Designing a minibinder against bacterial ribosomal protein uL6

Target, large ribosomal subunit protein uL6: MSRIGKHPVAIPQGVEVQLSGQTLTVKGRLGALTTTVSGEVAATVENGAVTITPGSETKRARALWGTTRALVNNMVTGVANGFTRNLEINGVGYRAAVQGKNLTLQLGYSHDINYPIPPDVRIACERPTVIAVTGADKQRVGQVAAEIRGFRPPEPYKGKGIKYADETVRRKEGKKK

Starting binder: PGRMKFNLERDPEERSTRLTVTYNGESFTLELRNGELSIDEASRRFLRELLEAFRRDPDAARIFIHMFQIMLRYYQ

This is the structural model for those sequences.
């Protein structure tokens, strides 16, 4: 029996957690998140913490236990502090701008791209070559960042495109042309 | 120049999303509403010209597919 998943998820000040049946709702400064907890795990909310335990000793229950605890921890962290994913744009003339509720991208194609910003994230461009995606839901922030990067992922020879700020672009020894 | 423009619009009140490609003064609009995809008559008439333009510009085709995948994910 692993002790790692028995560590409670502390509920910071300003965060409220409610469990109604299998539905866990976490509210904080940055919004509210809701998830359905598997019946194969048990969740309790007491004394300023959320505790997740496996409902049985099966490998599936232990896996769901660990996944559920990680999800709840991310939900609590997200509504309290938020998650940010930063993107960088490399390439002459490549740029991004937030215009109203849209992210406009010019990425060296023969065409313009307009991406509507999902309501559960914020997107900011401090400079035309930097995109910051921020939100309470870690998975949604990652998904939106990946969608934006997918418009022009970094190419391996000159590194042009949109990359994660912390991404190492593996360069190929190039075609010398 | 025959510059394409890709636009994805959301209408959360009607639970619909539209992907529009504008090219040579004409528009192709793909709408997702209540889990159903639809294409209006004008878009169907434009479709052959648009597909030929995608054949000549594979980057445009890839962007269309990428935005279509975003459209599907948004609606779910």
């Amino acid at each position: 029996m692993s002790r790692i998943g028995k560590h409670p998820v502390a509920i910071p000040q300003g965060v409220e957690v409610q469990l109604s049946g299998q539905t866990l709702t976490v509210k904080g400064r940055l919004g509210a998140l809701t998830t359905t907890v598997s019946g194969e795990v048990a969740a309790t909310v007491e004394n300023g913490a959320v505790t997740i335990t496996p409902g049985s000793e099966t490998k599936r229950a232990r896996a769901l236990w660990g996944t559920t605890r990680a999800l709840v921890n991310n939900m609590v962290t997200g509504v309290a502090n938020g998650f940010t994913r930063n993107l960088e744009i490399n390439g002459v003339g490549y740029r991004a701008a937030v215009q109203g509720k849209n992210l406009t991208l010019q990425l060296g194609y023969s065409h313009d791209i307009n991406y509507p910003i999902p309501p559960d994230v914020r997107i900011a461009c401090e400079r035309p070559t930097v995109i910051a995606v921020t939100g309470a839901d870690k998975q949604r922030v990652g998904q939106v960042a990946a969608e934006i990067r997918g418009f022009r992922p970094p190419e391996p020879y000159k590194g042009k495109g949109i990359k994660y700020a912390d991404e190492t672009v593996r360069r190929k020894e190039g075609k010398k042309k | 120049p025959g510059r394409m423009k890709f636009n994805l619009e959301r209408d959360p009140e009607e639970r619909s999303t539209r992907l529009t490609v504008t090219y040579n003064g004409e528009s192709f609009t793909l709408e997702l509403r209540n889990g159903e995809l639809s294409i209006d008559e004008a878009s169907r008439r434009f479709l052959r010209e648009l597909l030929e333009a995608f054949r000549r510009d594979p980057d445009a085709a890839r962007i269309f597919i990428h935005m279509f995948q975003i459209m599907l994910r948004y609606y779910q």

All structures and binding effects here are model predictions, and experiments might show something different.

Problem. A variant of the starting binder changes arginine 3 to lysine in the opening loop, arginine 10 to serine in the first strand and histidine 66 to arginine in the second helix. How does it fare?

Solution. It comes out far behind in the prediction. In the parent sequence, the best design so far, Arg3 forms a salt bridge with target Asp112, Arg10 lies against target Pro116 and Pro118, and His66 rests on target Glu147, Gly150 and Phe151. The variant has no reliable placement on the target, so the damage cannot be traced to one substitution.

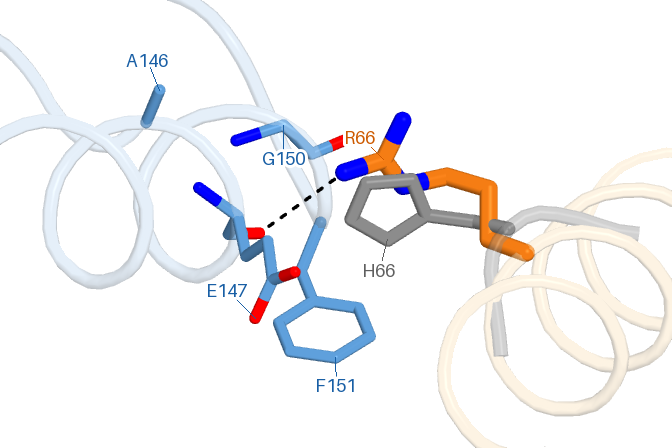
Histidine 66 to arginine near target Glu147, Gly150 and Phe151, with the old side chain gray, the new one orange and target residues blue. Here and below, any dashes link polar atoms that lie close in one sampled model; a bond that most other predictions lack is treated as absent in the text.

Problem. What follows from changing the binder's leucine 8 to tyrosine, isoleucine 63 to valine and arginine 73 to methionine?

Solution. The variant is expected to be a weaker binder. Tyr8 adds contact with target Tyr115, but the shorter Val63 no longer reaches target Phe151, and uncharged Met73 gives up the salt bridge to target Glu147. The backbone hydrogen bond between binder Met4 and target Asp112 also disappears.

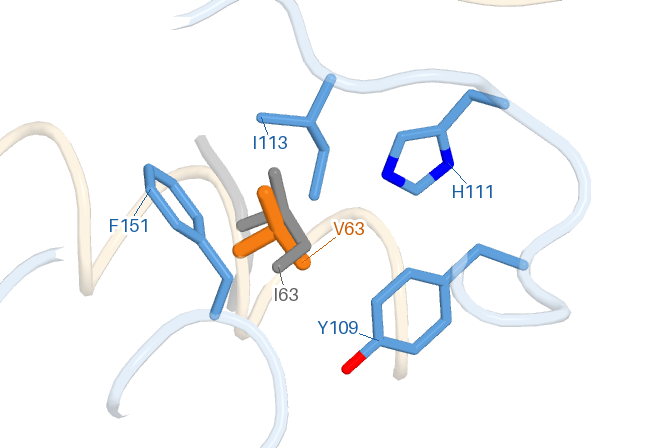
Isoleucine 63 to valine beside target Tyr109, His111, Ile113 and Phe151.

Problem. Suppose the binder instead changes lysine 5 to arginine, isoleucine 63 to tryptophan and arginine 73 to glutamine. What is the effect?

Solution. These substitutions are predicted to destabilize the complex. Bulky Trp63 reaches target Leu107 and Arg152 but leaves Tyr109, and neighboring contacts rearrange. Gln73 loses the salt bridge to target Glu147, while Arg5, like the lysine, only grazes target Asp112. Reaching more of the target does not guarantee a better fit.

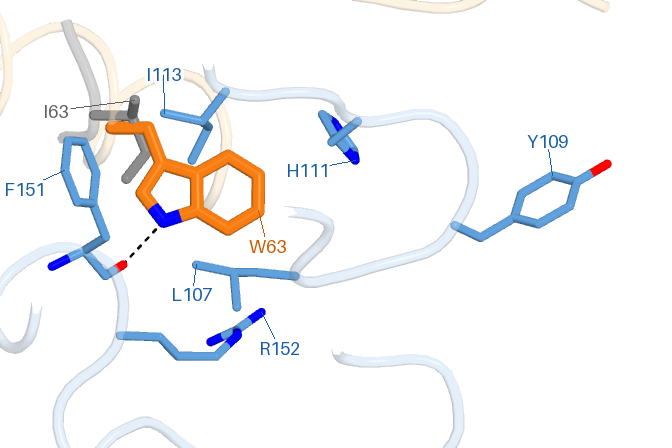
Isoleucine 63 to tryptophan among target Leu107, Tyr109, His111, Phe151 and Arg152.

Problem. How does the binder respond to arginine 10 to phenylalanine, alanine 60 to lysine and isoleucine 63 to arginine?

Solution. It falls far behind in the prediction, with no dependable bound arrangement. In the parent sequence, Ala60 sits near target His111, and Ile63 nestles among target Tyr109, His111, Ile113 and Phe151. Long, charged side chains plausibly suit this largely hydrophobic patch poorly, though Phe10 may contribute too.

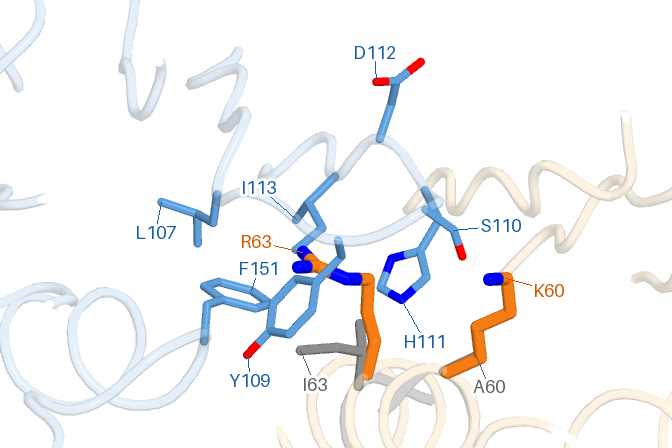
Isoleucine 63 to arginine and alanine 60 to lysine, overlaid on the parent pose near target Tyr109, His111, Ile113 and Phe151.

Problem. A variant changes methionine 4 to threonine and phenylalanine 6 to tyrosine in the binder's strand, plus arginine 62 to glutamine in its helix. Where does it land?

Solution. Much weaker binding is expected. Binder Met4 and Phe6 pair with the target's strand through backbone hydrogen bonds at Asp112 and Asn114, and Thr4 and Tyr6 lose that pairing. Gln62 also drops the arginine's hydrogen bonds to target Tyr109 and the backbone of Gly150 and Phe151. Both strand and helix thus lose attachments.

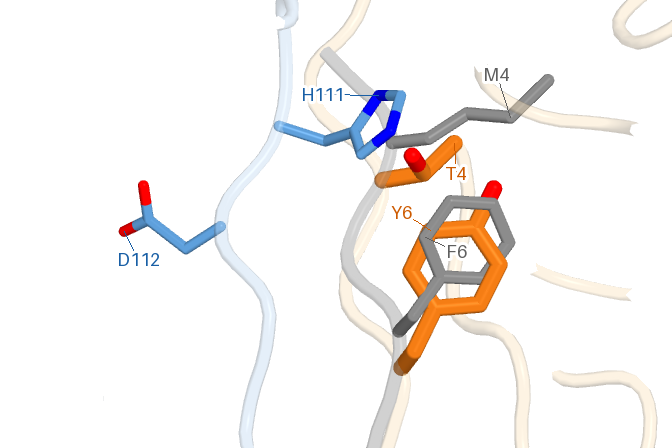
Phenylalanine 6 to tyrosine and methionine 4 to threonine opposite target His111 and Asp112.

Problem. What happens with arginine 3 to tyrosine and isoleucine 63 to threonine in the binder?

Solution. The variant comes out ahead in the prediction and becomes the parent sequence. Tyr3 replaces the salt bridge to target Asp112 with a hydrogen bond and still packs there. Thr63 touches less of the target than isoleucine, but its hydroxyl can hydrogen-bond to target His111, which valine's methyl group cannot. That bond may help, although the two substitutions are not tested separately.

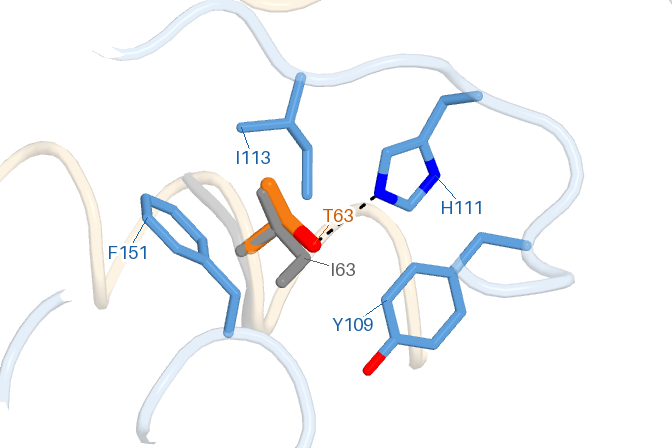
Isoleucine 63 to threonine beside target Tyr109, His111, Ile113 and Phe151.

Problem. In the binder's second helix, what comes of methionine 67 to leucine and tyrosine 74 to tryptophan?

Solution. The prediction is about level, and the parent sequence stays. Leu67 keeps methionine's hydrophobic contact with target Phe151. Trp74 spreads across target Tyr115, Pro116 and Pro118 but gives up tyrosine's hydrogen bond to the Pro116 backbone, perhaps an even trade.

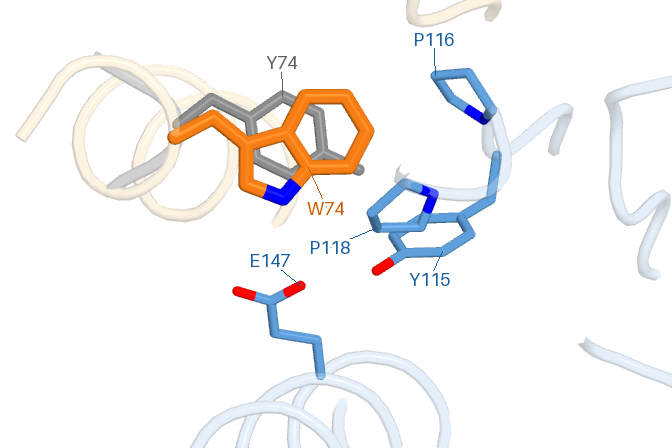
Tyrosine 74 to tryptophan near target Tyr115, Pro116, Pro118 and Glu147.

Problem. What if the binder's tyrosine 74 to tryptophan is paired with arginine 10 to tyrosine?

Solution. Predicted binding is again about unchanged, so neither is kept. In this parent sequence, Arg10 lies near the like charge of target Arg140. Tyr10 removes that pairing but finds no lasting contact. Trp74 covers the same patch as before and hydrogen-bonds to target Glu147. The contacts do not explain why no gain follows.

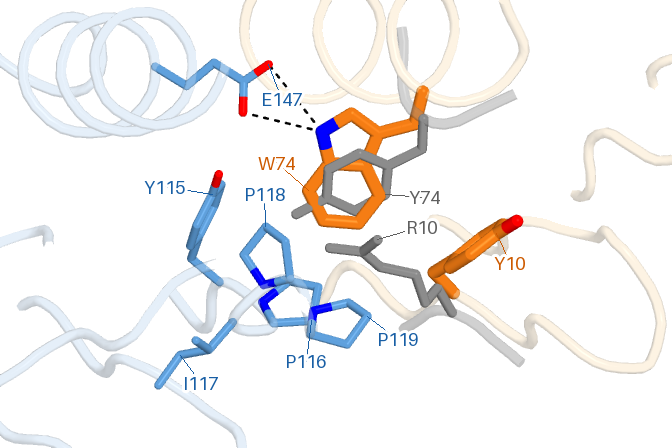
Tyrosine 74 to tryptophan and arginine 10 to tyrosine near target Tyr115, Pro116, Pro118 and Glu147.

Problem. How do phenylalanine 6 to histidine, aspartate 57 to threonine and arginine 62 to methionine affect the binder?

Solution. They are predicted to destabilize the complex greatly. His6 preserves the strand pairing and the contact with target His111. Thr57 loses a hydrogen bond to target Ser110, though binder Asp59 picks that residue up. Met62 cannot donate arginine's hydrogen bonds to the backbone of target Gly150 and Phe151, a plausible source of the loss.

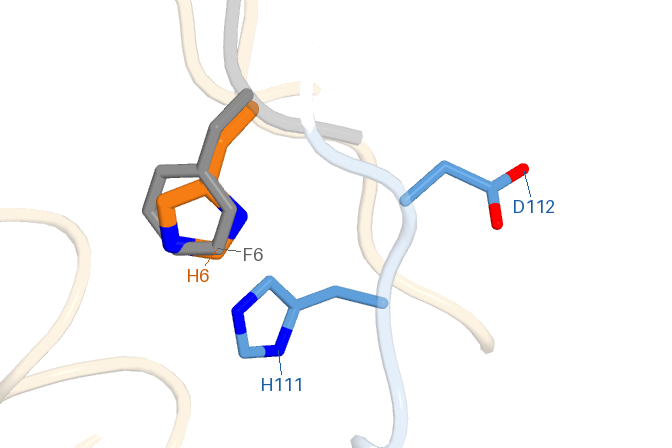
Phenylalanine 6 to histidine opposite target His111 and Asp112.

Problem. Consider leucine 8 to methionine, histidine 66 to lysine and isoleucine 70 to tyrosine. How does this binder compare?

Solution. It trails the parent sequence in the prediction. Met8 behaves like leucine. Lys66 moves its hydrogen bond from the backbone of target Glu147 to that of Gly150 and loses the ring's contact with Phe151. Tyr70 bonds to the Glu147 backbone but leaves target Tyr115, and binder Arg62 loses its hydrogen bonds. The helix appears to sit less snugly.

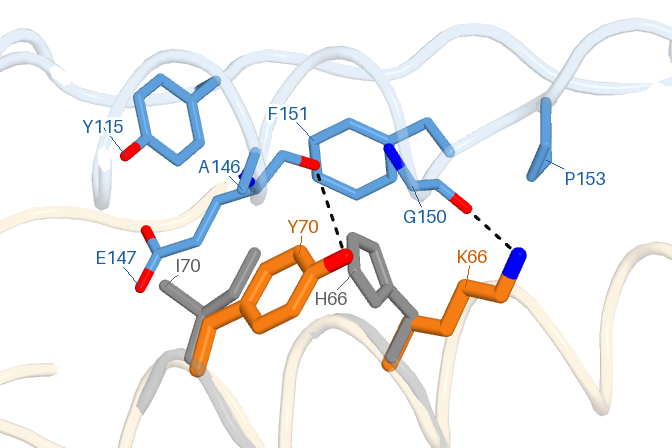
Isoleucine 70 to tyrosine and histidine 66 to lysine near target Tyr115, Glu147, Gly150 and Phe151.

Problem. What results when the binder changes methionine 4 to tryptophan, histidine 66 to phenylalanine and arginine 73 to tyrosine?

Solution. A far weaker binder is expected. Phe66 packs where histidine does but has no ring nitrogen to hydrogen-bond with the backbone of target Glu147. Trp4 still touches target His111 yet loses the backbone pairing with Asp112, and Tyr73 lacks the salt bridge to Glu147. Aromatic packing apparently cannot make up for these combined polar losses.

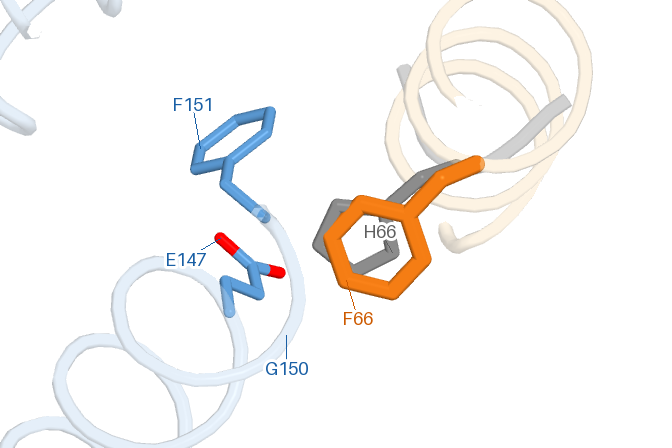
Histidine 66 to phenylalanine against target Glu147, Gly150 and Phe151.

Problem. A binder variant combines phenylalanine 6 to leucine, tyrosine 74 to tryptophan and tyrosine 75 to asparagine. How does it do?

Solution. The combination is predicted to stabilize the complex, and it becomes the parent sequence. Leu6 keeps the strand pairing and the contact with target His111. Trp74 packs against target Tyr115 and Pro116 and hydrogen-bonds to Glu147, while position 75 has no lasting target contact either way. Binder Ala60 now meets target His111, and Thr63 reaches Phe151. Since Trp74 brings no gain in earlier variants, the smaller Leu6 may let the helix settle closer, but its effect is not isolated.

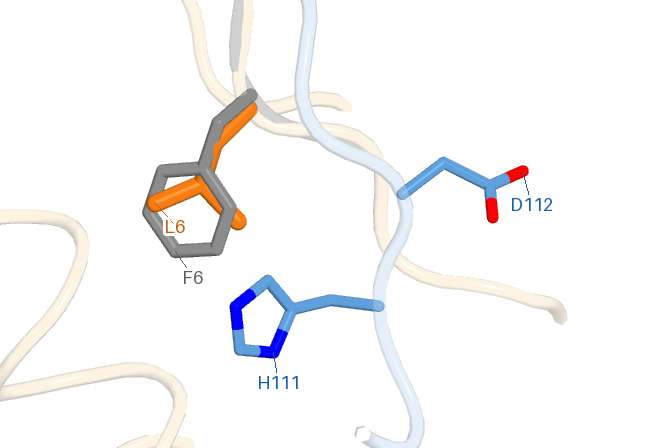
Phenylalanine 6 to leucine opposite target His111 and Asp112.

Problem. What is the effect of the binder substitutions leucine 8 to alanine, alanine 60 to isoleucine and methionine 67 to arginine?

Solution. The variant comes out well behind in the prediction. Backbone pairing with target Asp112 and Asn114 disappears at binder positions 4, 6 and 8. Arg67 bonds to the Asn114 backbone and loses methionine's contact with target Ile113, while Ile60 puts more bulk against target His111. Either could be displacing the binder's strand.

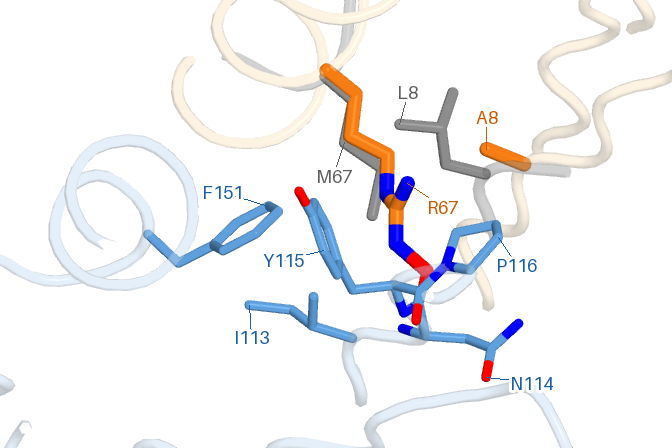
Methionine 67 to arginine and leucine 8 to alanine near target Ile113, Asn114, Pro116 and Phe151.

Problem. How does the binder fare with threonine 63 to isoleucine, histidine 66 to arginine and tryptophan 74 to leucine?

Solution. Predicted binding weakens sharply. Ile63 regains target Tyr109 but cannot hydrogen-bond to His111. Arg66 bonds to the backbone of target Glu147 and Gly150 but no longer packs against Glu147 or Phe151. Leu74 merely brushes target Pro116, giving up tryptophan's broad contact and hydrogen bond. Binder Met4 also loses its backbone pairing.

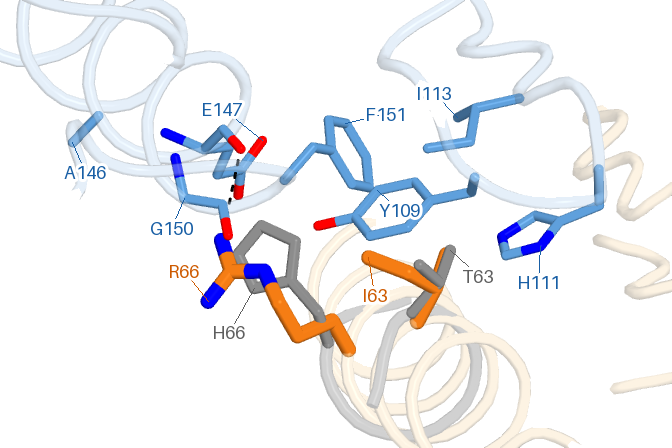
Threonine 63 to isoleucine and histidine 66 to arginine near target Tyr109, His111, Glu147, Gly150 and Phe151.

Problem. Along the binder's strand, what follows from lysine 5 to isoleucine, asparagine 7 to threonine and arginine 10 to tyrosine?

Solution. This variant is expected to be a stronger binder and takes over as the parent sequence. Ile5 packs against target Asp112, and Thr7 keeps the hydrogen bond to target Asn114. Both branch at the beta carbon, a shape that generally favors strands. Tyr10 removes the charge near target Arg140 and now lies against Pro116 and Pro119. Its earlier appearance brings no gain, so any benefit may depend on its neighbors.

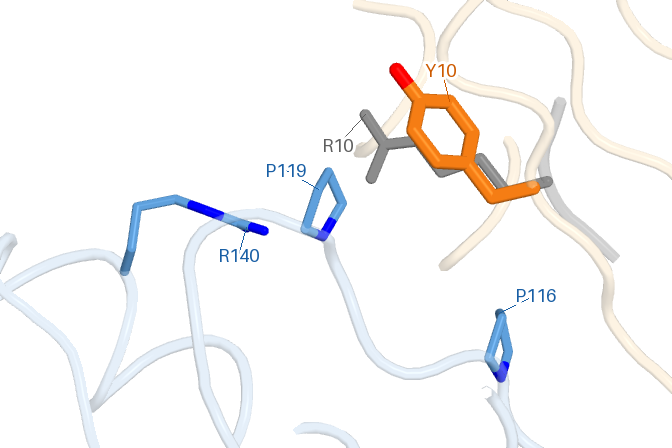
Arginine 10 to tyrosine near target Pro116, Pro119 and Arg140.

Problem. What do glutamate 9 to aspartate and isoleucine 70 to valine do to the binder?

Solution. They leave the prediction essentially where it is and are not carried forward. Position 9 hardly meets the target with either acid. Val70 keeps contact with target Glu147 but withdraws from Tyr115 and Phe151, suggesting that this position tolerates some trimming.

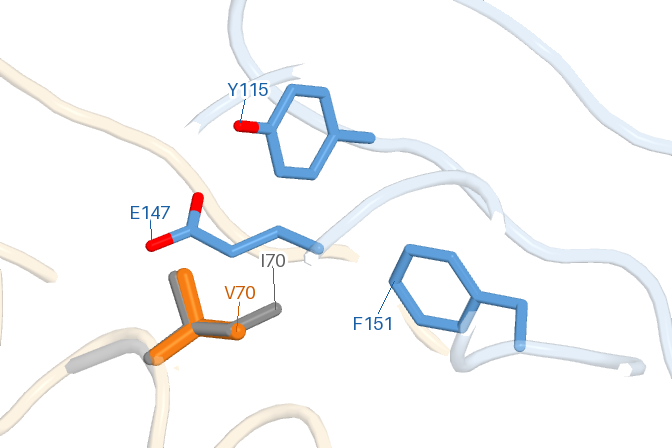
Isoleucine 70 to valine beside target Tyr115, Glu147 and Phe151.

Problem. Suppose the binder changes tyrosine 3 to phenylalanine, leucine 8 to tyrosine and alanine 60 to leucine. What happens?

Solution. A large destabilization of the complex is predicted. Lacking a hydroxyl, Phe3 loses the hydrogen bond to target Asp112 and most of its packing. Tyr8 still touches target Pro116, but neither it nor Thr7 keeps its hydrogen bonding to target Asn114. Leu60 adds bulk against target His111, as isoleucine does earlier, and may crowd the interface.

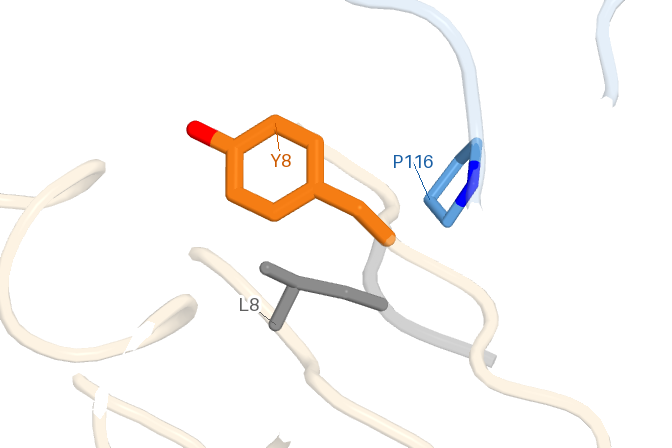
Leucine 8 to tyrosine near target Pro116, with the parent binder overlaid on the variant's pose.

Problem. How does the binder respond to leucine 8 to alanine and arginine 73 to alanine?

Solution. It comes out about even in the prediction, and the parent sequence stands. Ala8 retains the backbone pairing with target Asn114 and the contact with Pro116, and adds a hydrogen bond to Asn102. Ala73 gives up the salt bridge to target Glu147. Neither original side chain seems essential here, which suggests that earlier setbacks involving these positions owe much to the accompanying substitutions.

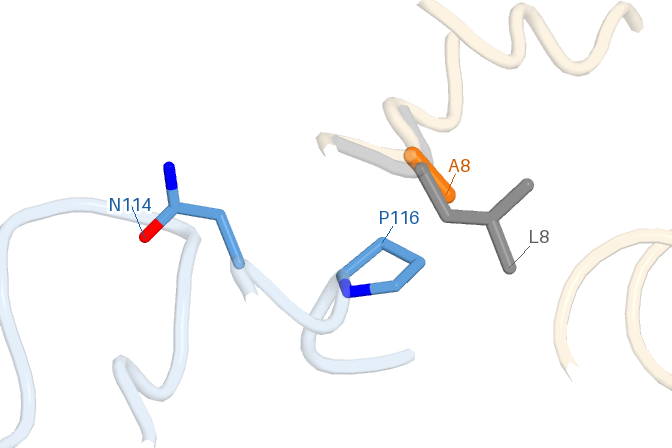
Leucine 8 to alanine beside target Asn114 and Pro116.

The best design overall carries Tyr3, Ile5, Leu6, Thr7, Tyr10, Thr63, Trp74 and Asn75. It comes out far ahead of the starting binder in the prediction, with a confidently modelled interface.

Final binder: PGYMILTLEYDPEERSTRLTVTYNGESFTLELRNGELSIDEASRRFLRELLEAFRRDPDAARTFIHMFQIMLRWNQ

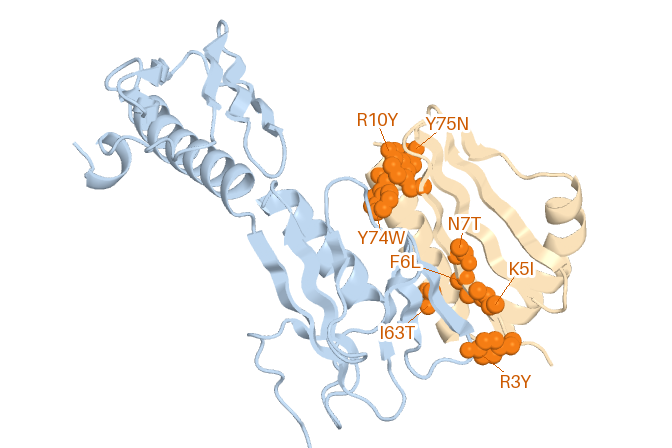
The whole final complex, with the target pale blue, the binder pale orange and side chains that differ from the start as orange spheres.

The predictions favor a binder whose strand pairs with target Asp112 and Asn114 through the backbone of positions 4, 6 and 8. They favor methionine at 4, leucine at 6 and strand-forming residues at 5 and 7. Tyrosine suits both ends, hydrogen-bonding to target Asp112 from position 3 and covering target prolines from position 10.

On the binder's helix, the predictions favor a small residue at 60 and threonine at 63, both facing target His111, and histidine at 66 to combine packing with a hydrogen bond to the backbone of target Glu147. Aliphatic side chains suit 67 and 70 near target Phe151, and tryptophan at 74 spans target Tyr115, Pro116 and Pro118. Positions 9 and 73 appear more forgiving.

The predictions disfavor disrupted strand pairing, extra bulk at 60 or 63, positive charge at 63 or 67, and replacing His66. Variants that replace Arg62 also fall far behind, although it is not among the final design's contacts. Because substitutions always come in groups, each of these preferences remains an inference.